The target is a DUF1871 domain-containing protein from Prevotellaceae, or possibly one domain of it, and the binder is a nanobody of 123 residues.

Target sequence: MKEFYKRINLILANWNPLSIPKNTAEVEYLHYIPIIISLCNSKKKLESYLIKISLEMGLPRNKRLLKEISRIVNDIIKESLEQK

Starting nanobody: QVQLQESGGGLVQAGSSLRLACAATGSISRYLSFGWYRQAPGKQRGMVAIIVNDVLTGYADSVKGRFTISRDNAKNTVYLQMNSLKPEDTATYYCHANVGLNADDPIDYANYWGQGTQVTVSS

The predicted pose of the binder on its target:
């Protein structure tokens, strides 16, 4: 469980949509993890959630964001399937 | 409805310790995260410490190694142990909880804030 949360946080911190310093990025996105993990069984719901929180962070809805989110969703789902 | 009540703030000298407590009351089905935030005059409210789903903790760089967040589920209480306090830690400290409202719907959640407790650290 703890390693799974750490791996999800690594994905979020590496994505770093706010482009903040690394040490800050490693804690800035932690609070999104519980819901992200709850949605790992639905690619569509996870994608919708990541779009929603990105817009709340102030990111513009454009093709670059949607492409990044699609990649992040795939990475997160892959980690969830490797969770045993 | 959840209510959060902070306690344990005060005026202390640098190098002292304090322990803040945040008691949660009301119907609580599932905590997603608990956190401590602080706001000094003229600054934005910033994260100090967070505990996520009782699994991970995170700390602001300025408090790492000095502050420890913990939770007592039996008392519905979260704590912030603050050691080696510095004048820069002077702020109003706010408790925050993110609470799931529906076990069958993960995006049905709410955020709650306490009223704040003042911590003042003199030289």
């Amino acid at each position: 469980m703890k390693e799974f949360y750490k791996r999800i946080n690594l994905i979020l911190a590496n994505w770093n949509p706010l482009s903040i310093p690394k040490n800050t990025a490693e804690v800035e996105y932690l609070h999104y993890i519980p819901i992200i993990i709850s949605l790992c069984n639905s690619k569509k719901k996870l994608e919708s959630y990541l779009i929603k929180i990105s817009l709340e962070m102030g990111l513009p809805r454009n093709k670059r964001l949607l492409k990044e989110i699609s990649r992040i969703v795939n990475d997160i789902i892959k980690e969830s399937l490797e969770q045993k | 409805q959840v209510q959060l009540q902070e306690s344990g703030g005060g005026l202390v000298q640098a190098g002292s310790s304090l322990r803040l407590a945040c008691a949660a009351t009301g119907s609580i089905s599932r905590y997603l995260s608990f956190g401590w935030y602080r706001q000094a005059p003229g600054k934005q409210r910033g994260m100090v410490a967070i505990i996520v789903n009782d699994v991970l903790t995170g700390y602001a760089d300025s408090v790492k190694g000095r502050f420890t967040i913990s939770r007592d589920n039996a008392k519905n209480t979260v704590y912030l142990q603050m050691n080696s306090l510095k004048p820069e830690d002077t702020a109003t400290y706010y408790c925050h909880a993110n609470v799931g409202l529906n076990a069958d719907d993960p995006i049905d959640y709410a955020n709650y804030w306490g009223q704040g407790t003042q911590v003042t650290v003199s030289s």

The site is almost entirely helical. On the target it includes Met1, Lys2, Tyr5 and Lys6 at the N-terminus, a stretch from Asn23 to Leu39, and Tyr49 and Lys52 beyond that. Numbering is sequential along each chain and follows no antibody scheme. All structures and outcomes here are computed, with each predicted complex judged at its interface, and nothing is measured. Each candidate adds binder substitutions to the reference, the best design so far, which is initially the starting nanobody.

What does Gly58Thr do in CDR2, where the binder's glycine just grazes target Val27 and Leu30?

Result: The candidate is inferior by the score and is set aside. It has no reliable pose, so its contacts are unknown. A branched side chain may lack room here, or the backbone may need glycine's flexibility.

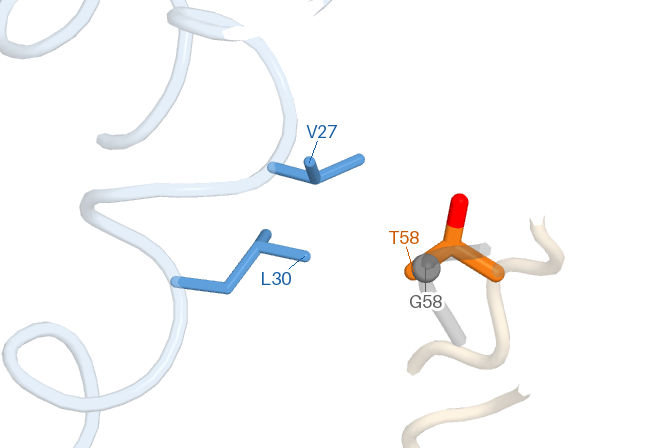
Gly58Thr beside target Val27 and Leu30, with the old side chain gray, the new one orange and target residues blue, as in all close-ups. Each close-up shows one of several predicted models, with close polar atoms joined by dashes; the text goes by what most predictions agree on, which may be fewer bonds.

How does Val55Gly + Pro106Arg fare? Val55 in CDR2 rests on target Met1, Lys2 and Tyr5, and Pro106 in CDR3 on target Ser38 and Leu39.

Result: The predicted effect is strongly negative, and no dependable complex emerges. Losing valine's nonpolar surface could be responsible, as could replacing a rigid ring with a long, charged chain.

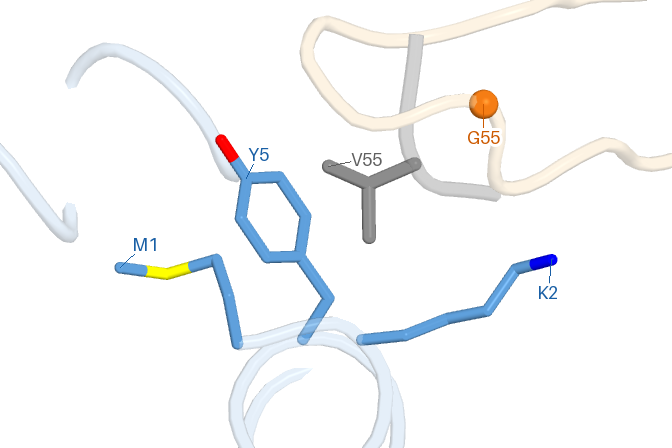
Val55Gly with target Met1, Lys2 and Tyr5.

What about Gly58Ser + Tyr59Trp? Gly58 lies lightly against target Val27 and Leu30, and its neighbor Tyr59 brushes Val27.

Result: The pair is predicted to weaken binding, so the reference stands. Both new residues stay as marginal as the old ones, adding size without real packing. In CDR3, Tyr109 gains target Tyr49 while Pro106 loses target Leu39.

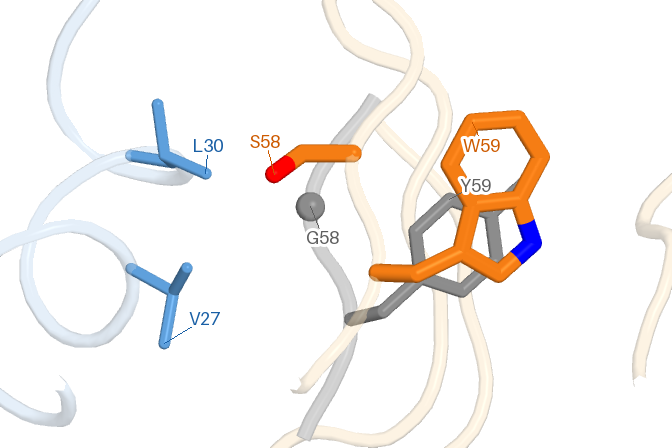
Gly58Ser + Tyr59Trp near target Val27 and Leu30.

What follows from Thr57Tyr + Tyr109Arg? Thr57 in CDR2 hardly reaches target Leu30, while Tyr109 packs against target Ile35 and hydrogen-bonds to target Lys52.

Result: This candidate is far inferior by the score and cannot be placed with confidence. Arginine would remove an aromatic ring and bring positive charge near the target's lysine, a plausible cost, though the bulk added at 57 could also matter.

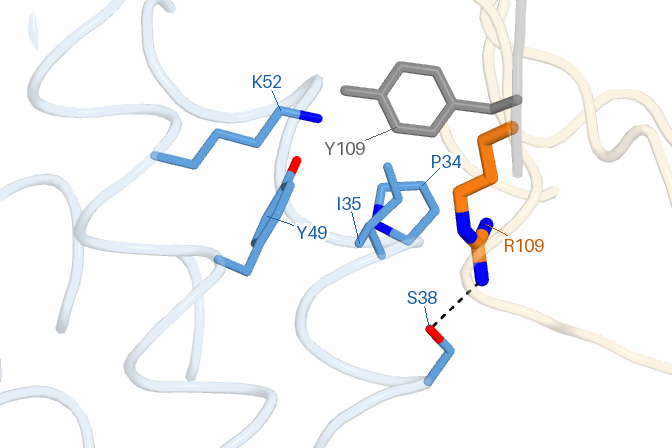
Tyr109Arg among target Pro34, Ile35, Ser38, Tyr49 and Lys52.

How does Ser33Glu + Ile107Thr compare? Ser33 in CDR1 skims target His31, and Ile107 in CDR3 leans on target Leu39.

Result: Binding is predicted to weaken sharply, with the pose left uncertain. Threonine offers the leucine less nonpolar surface, and glutamate may be too large or too charged for its place. Their effects cannot be separated.

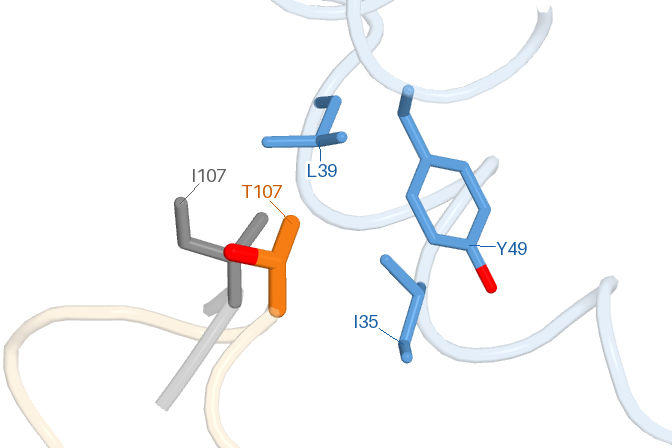
Ile107Thr with target Ile35, Leu39 and Tyr49.

And Gly58Leu + Tyr59Val, where the glycine has only faint contact with target Val27 and Leu30, and the tyrosine with Val27?

Result: The predicted effect is heavily negative, with no trustworthy pose. Leucine seems a chemical match for these nonpolar residues, but a faint contact need not mean there is space to fill. Removing the ring at 59 may contribute too.

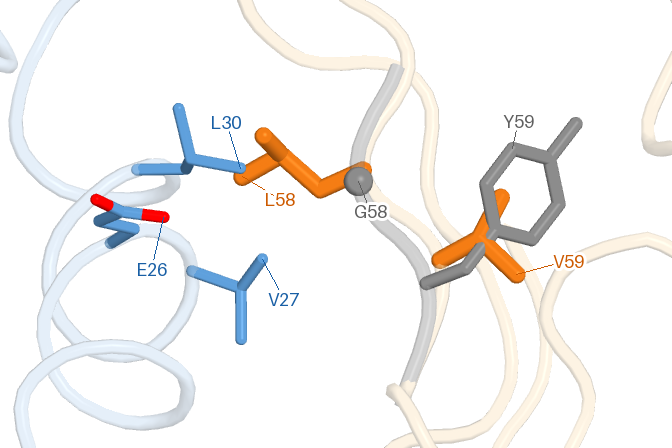
Gly58Leu + Tyr59Val laid onto the earlier design's pose, with target Glu26, Val27 and Leu30.

What comes of the conservative pair Val52Ile + Ile107Val? Val52 in CDR2 sits against target Tyr5, Leu30 and Pro34, and Ile107 against target Leu39.

Result: The predicted effect is about neutral, and the starting design remains the reference. Ile52 adds target Ile33 to valine's partners, Val107 keeps Leu39, and framework Asp61 gains a hydrogen bond to target Asn23. Extra contacts, then, do not guarantee a better prediction.

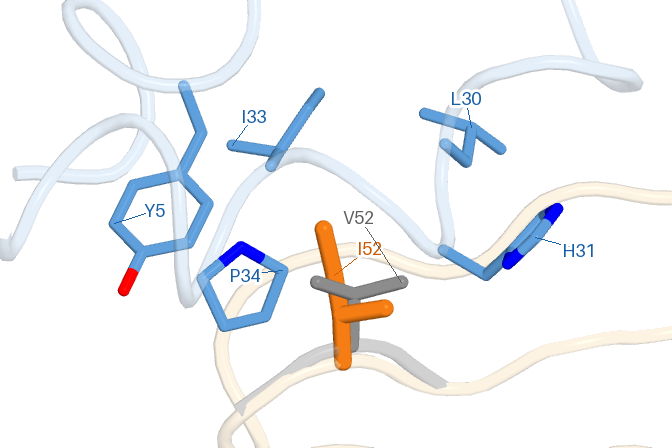
Val52Ile amid target Tyr5, Leu30, His31, Ile33 and Pro34.

What happens with Leu32Trp in CDR1, where the leucine packs against target Pro34 and Ile35?

Result: The candidate is superior by the score and becomes the reference. The tryptophan itself only grazes Pro34. However, binder Tyr31 now lies against target Pro34 and Ser38, and binder Ser33 hydrogen-bonds to the backbone of target His31. The benefit probably comes from the loop settling differently.

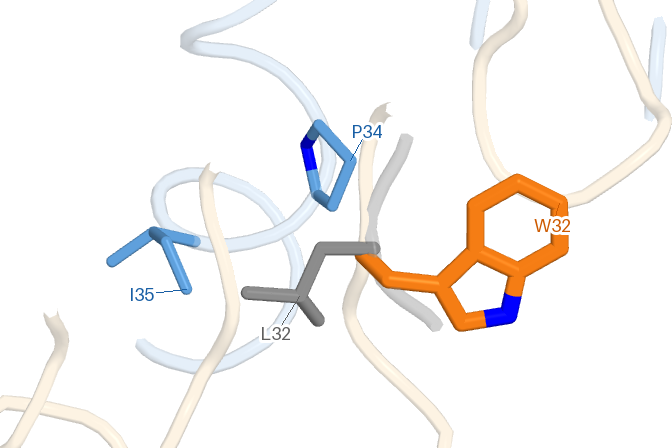
Leu32Trp beside target Pro34 and Ile35.

With Trp32 in place, what does Tyr31Ile + Val55Ile do? Tyr31 contacts target Pro34 and Ser38, and Val55 now contacts target Lys2 and Tyr5.

Result: The predicted effect is positive, and both substitutions are carried forward. Ile31 makes no lasting target contact, but Trp32 now packs against Pro34, Ile35 and Ser38, and the longer Ile55 also reaches target Met1. This packing apparently outweighs the loss of Ser33's hydrogen bond, of binder Ile50's contact with target Leu30, and of a salt bridge from binder Asp105 to target Lys45. Neither substitution can be credited alone.

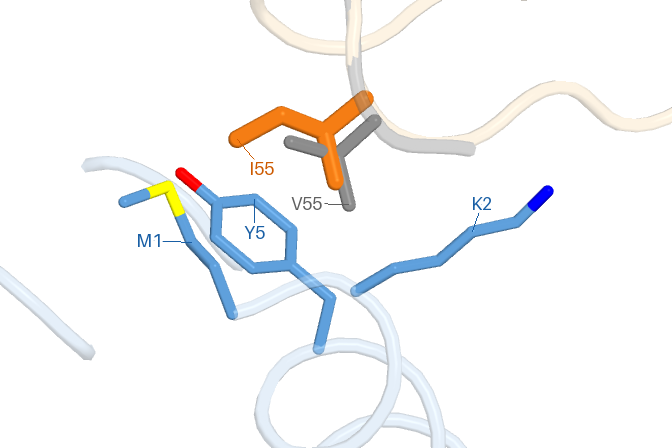
Val55Ile with target Met1, Lys2 and Tyr5.

Where does Trp32Tyr + Gly58Leu lead? Trp32 covers target Pro34, Ile35 and Ser38, while Gly58 still just meets target Val27 and Leu30.

Result: It is much inferior by the score, with no confidently modelled complex, and is dropped. Both candidates carrying Leu58 behave this way, which casts suspicion on the leucine without clearing Tyr32.

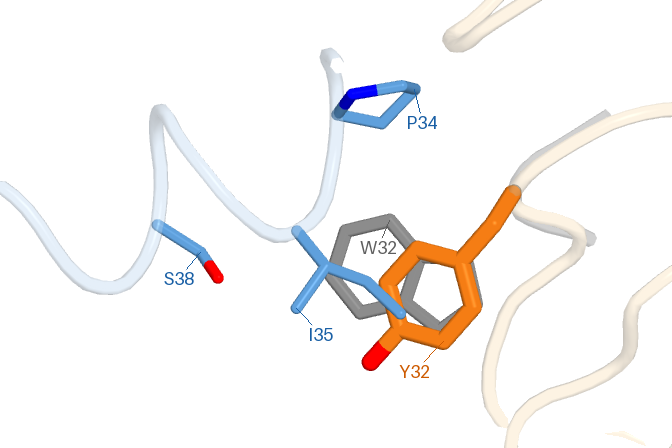
Trp32Tyr laid onto the earlier design's pose, with target Pro34, Ile35 and Ser38.

What is the effect of Asn53Asp + Asn98Lys? Asn53 in CDR2 hydrogen-bonds to target Tyr5 and packs against target Pro34, whereas Asn98 in CDR3 scarcely meets target Ile35.

Result: The pair is predicted to strengthen binding and joins the reference. Asp53 keeps both interactions and also packs against Tyr5. Lys98 hydrogen-bonds to target His31, including its backbone, and Ile50 regains Leu30. A carboxylate is a good acceptor for a tyrosine hydroxyl, and lysine has more reach than asparagine, so either may help.

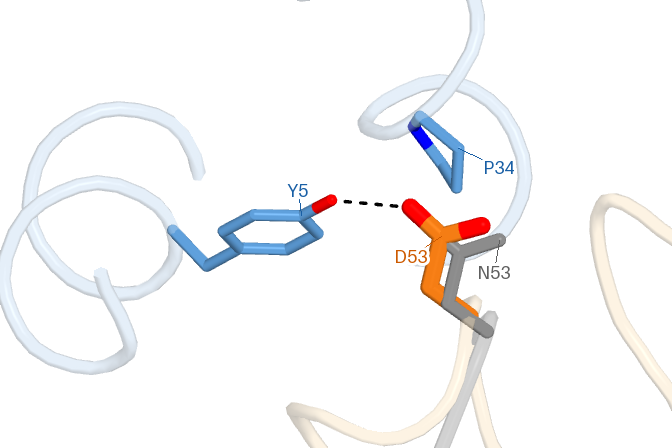
Asn53Asp with target Tyr5 and Pro34.

How does Trp32Leu + Ile107Met fare? Trp32 lies against target Pro34, Ile35 and Ser38, and Ile107 by now rests on target Tyr49.

Result: Superior by the score, this candidate is the new reference. The restored Leu32 packs against Pro34 and Ile35, while Arg30 in CDR1 gains a hydrogen bond to target Ser38. Met107 spans target Tyr49 and Lys52, probably through its longer, flexible chain. The credit cannot be divided, but tryptophan at 32 is evidently dispensable in this setting.

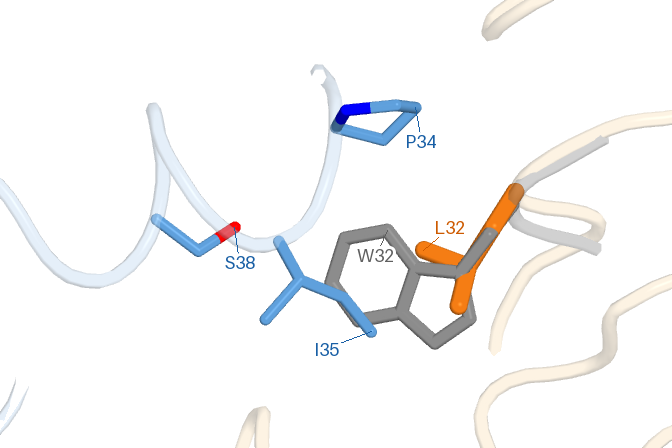
Trp32Leu with target Pro34, Ile35 and Ser38.

What about Ile55Val + Leu56Glu in CDR2? Both residues pack against target Lys2 and Tyr5, and Leu56 also against target Lys6 and Leu30.

Result: The predicted effect is strongly negative, so the reference holds. The pose shifts, and neither new residue keeps a stable target contact. The hydrogen bonds from Asp61 to target Asn23 and from Lys98 to the backbone of target His31 also disappear. Nearby lysines might seem to invite glutamate, but leucine probably uses their hydrocarbon stems as a nonpolar surface. Shortening residue 55 may add to the loss.

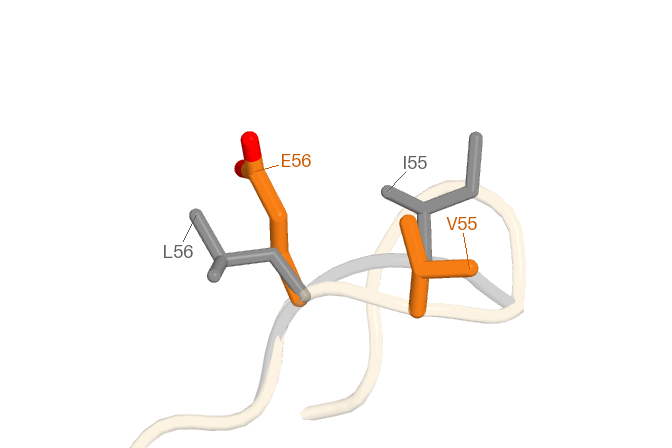
Ile55Val + Leu56Glu, with the old binder laid onto the new pose and no target residue close enough to draw.

What does Ile50Met + Pro106Ser bring? Ile50 in CDR2 sits on target Leu30 and His31, and Pro106 on target Ser38 and Leu39.

Result: Binding is predicted to weaken, and the pair is not kept. Met50 retains both partners, but Ser106 only brushes target Ile35 and Ser38, and Arg30 loses its hydrogen bond. The missing proline, which offers both packing and rigidity, is the likelier cause, though it is not tested alone.

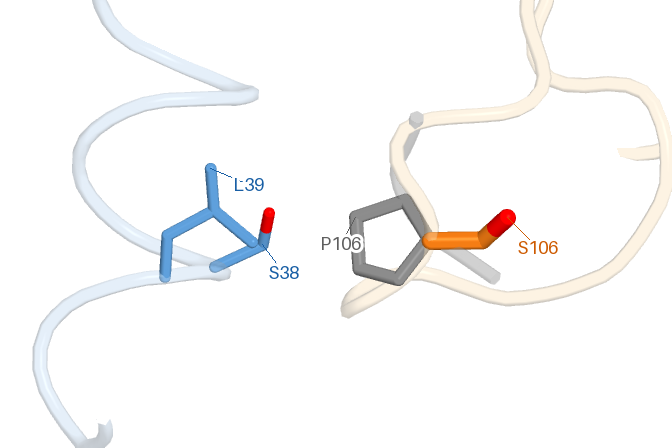
Pro106Ser near target Ser38 and Leu39.

How does Ile55Val + Gly58Asn compare? Ile55 contacts target Lys2 and Tyr5, and Gly58 is at the fringe of target Val27 and Leu30.

Result: By the score it is far inferior, and the reference is unchanged. Val55 keeps its partners and adds target Met1, and Asn58 packs against Val27 and Leu30. Yet Ile50 loses target His31, and Asp61 loses its bond to target Asn23. Since earlier references accommodate valine at 55, a polar side chain wedged in at 58 is the stronger suspect.

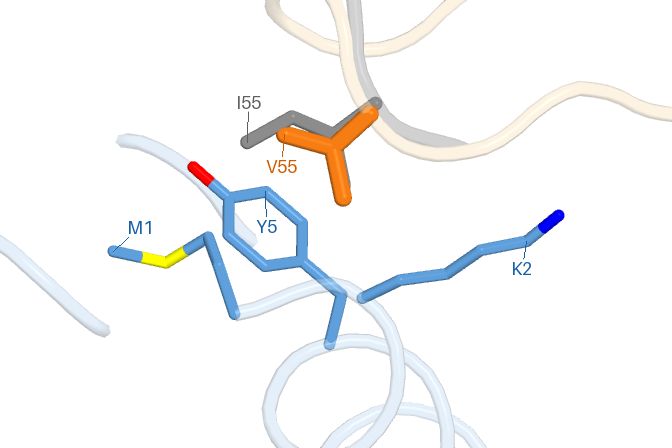
Ile55Val with target Met1, Lys2 and Tyr5.

What does Ile55Phe do, putting an aromatic ring where isoleucine meets target Lys2 and Tyr5?

Result: The predicted effect is negative, and isoleucine stays. Phe55 has the same partners, but three binder contacts vanish elsewhere: Arg30 with target Ser38, Asp53 with target Pro34, and Met107 with target Lys52. The larger ring may nudge the whole nanobody out of its fit.

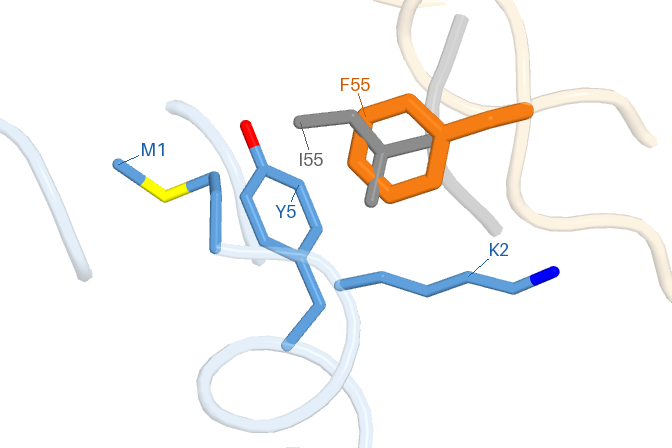
Ile55Phe with target Met1, Lys2 and Tyr5.

The best design overall is the one formed by Trp32Leu + Ile107Met. Relative to the start it carries Tyr31Ile + Asn53Asp + Val55Ile + Asn98Lys + Ile107Met. It is far superior by the score, and its interface is predicted with confidence.

Final nanobody: QVQLQESGGGLVQAGSSLRLACAATGSISRILSFGWYRQAPGKQRGMVAIIVDDILTGYADSVKGRFTISRDNAKNTVYLQMNSLKPEDTATYYCHAKVGLNADDPMDYANYWGQGTQVTVSS

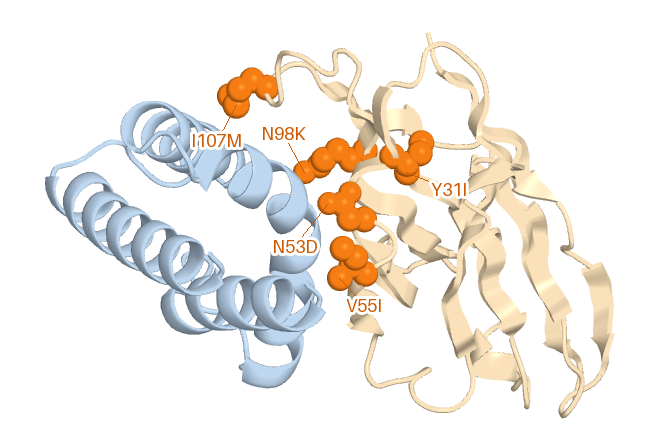
The whole final complex, with the target pale blue, the binder pale orange and side chains that differ from the start as orange spheres.

For this target, the predictions favor an aliphatic core of binder Ile50, Val52, Ile55 and Leu56 over target Lys2, Tyr5, Lys6, Leu30, His31 and Pro34. Framework Met47 covers target Val27, and Leu32 covers target Pro34 and Ile35. In CDR3 they favor proline at 106 against target Ser38 and Leu39, a long nonpolar chain at 107 against target Tyr49 and Lys52, and tyrosine at 109 to pack against Ile35 and Tyr49 while hydrogen-bonding to Lys52. Hydrogen bonds also run from binder Asp53 to target Tyr5, Lys98 to His31, Arg30 to Ser38 and Asp61 to Asn23.

The predictions argue against replacing the binder's Gly58, since every candidate that does so is inferior, and against an aromatic ring at 55. They also disfavor glycine at 55 and polar or charged residues at 33, 56, 106, 107 and 109 in place of the originals, although that evidence comes only from paired substitutions.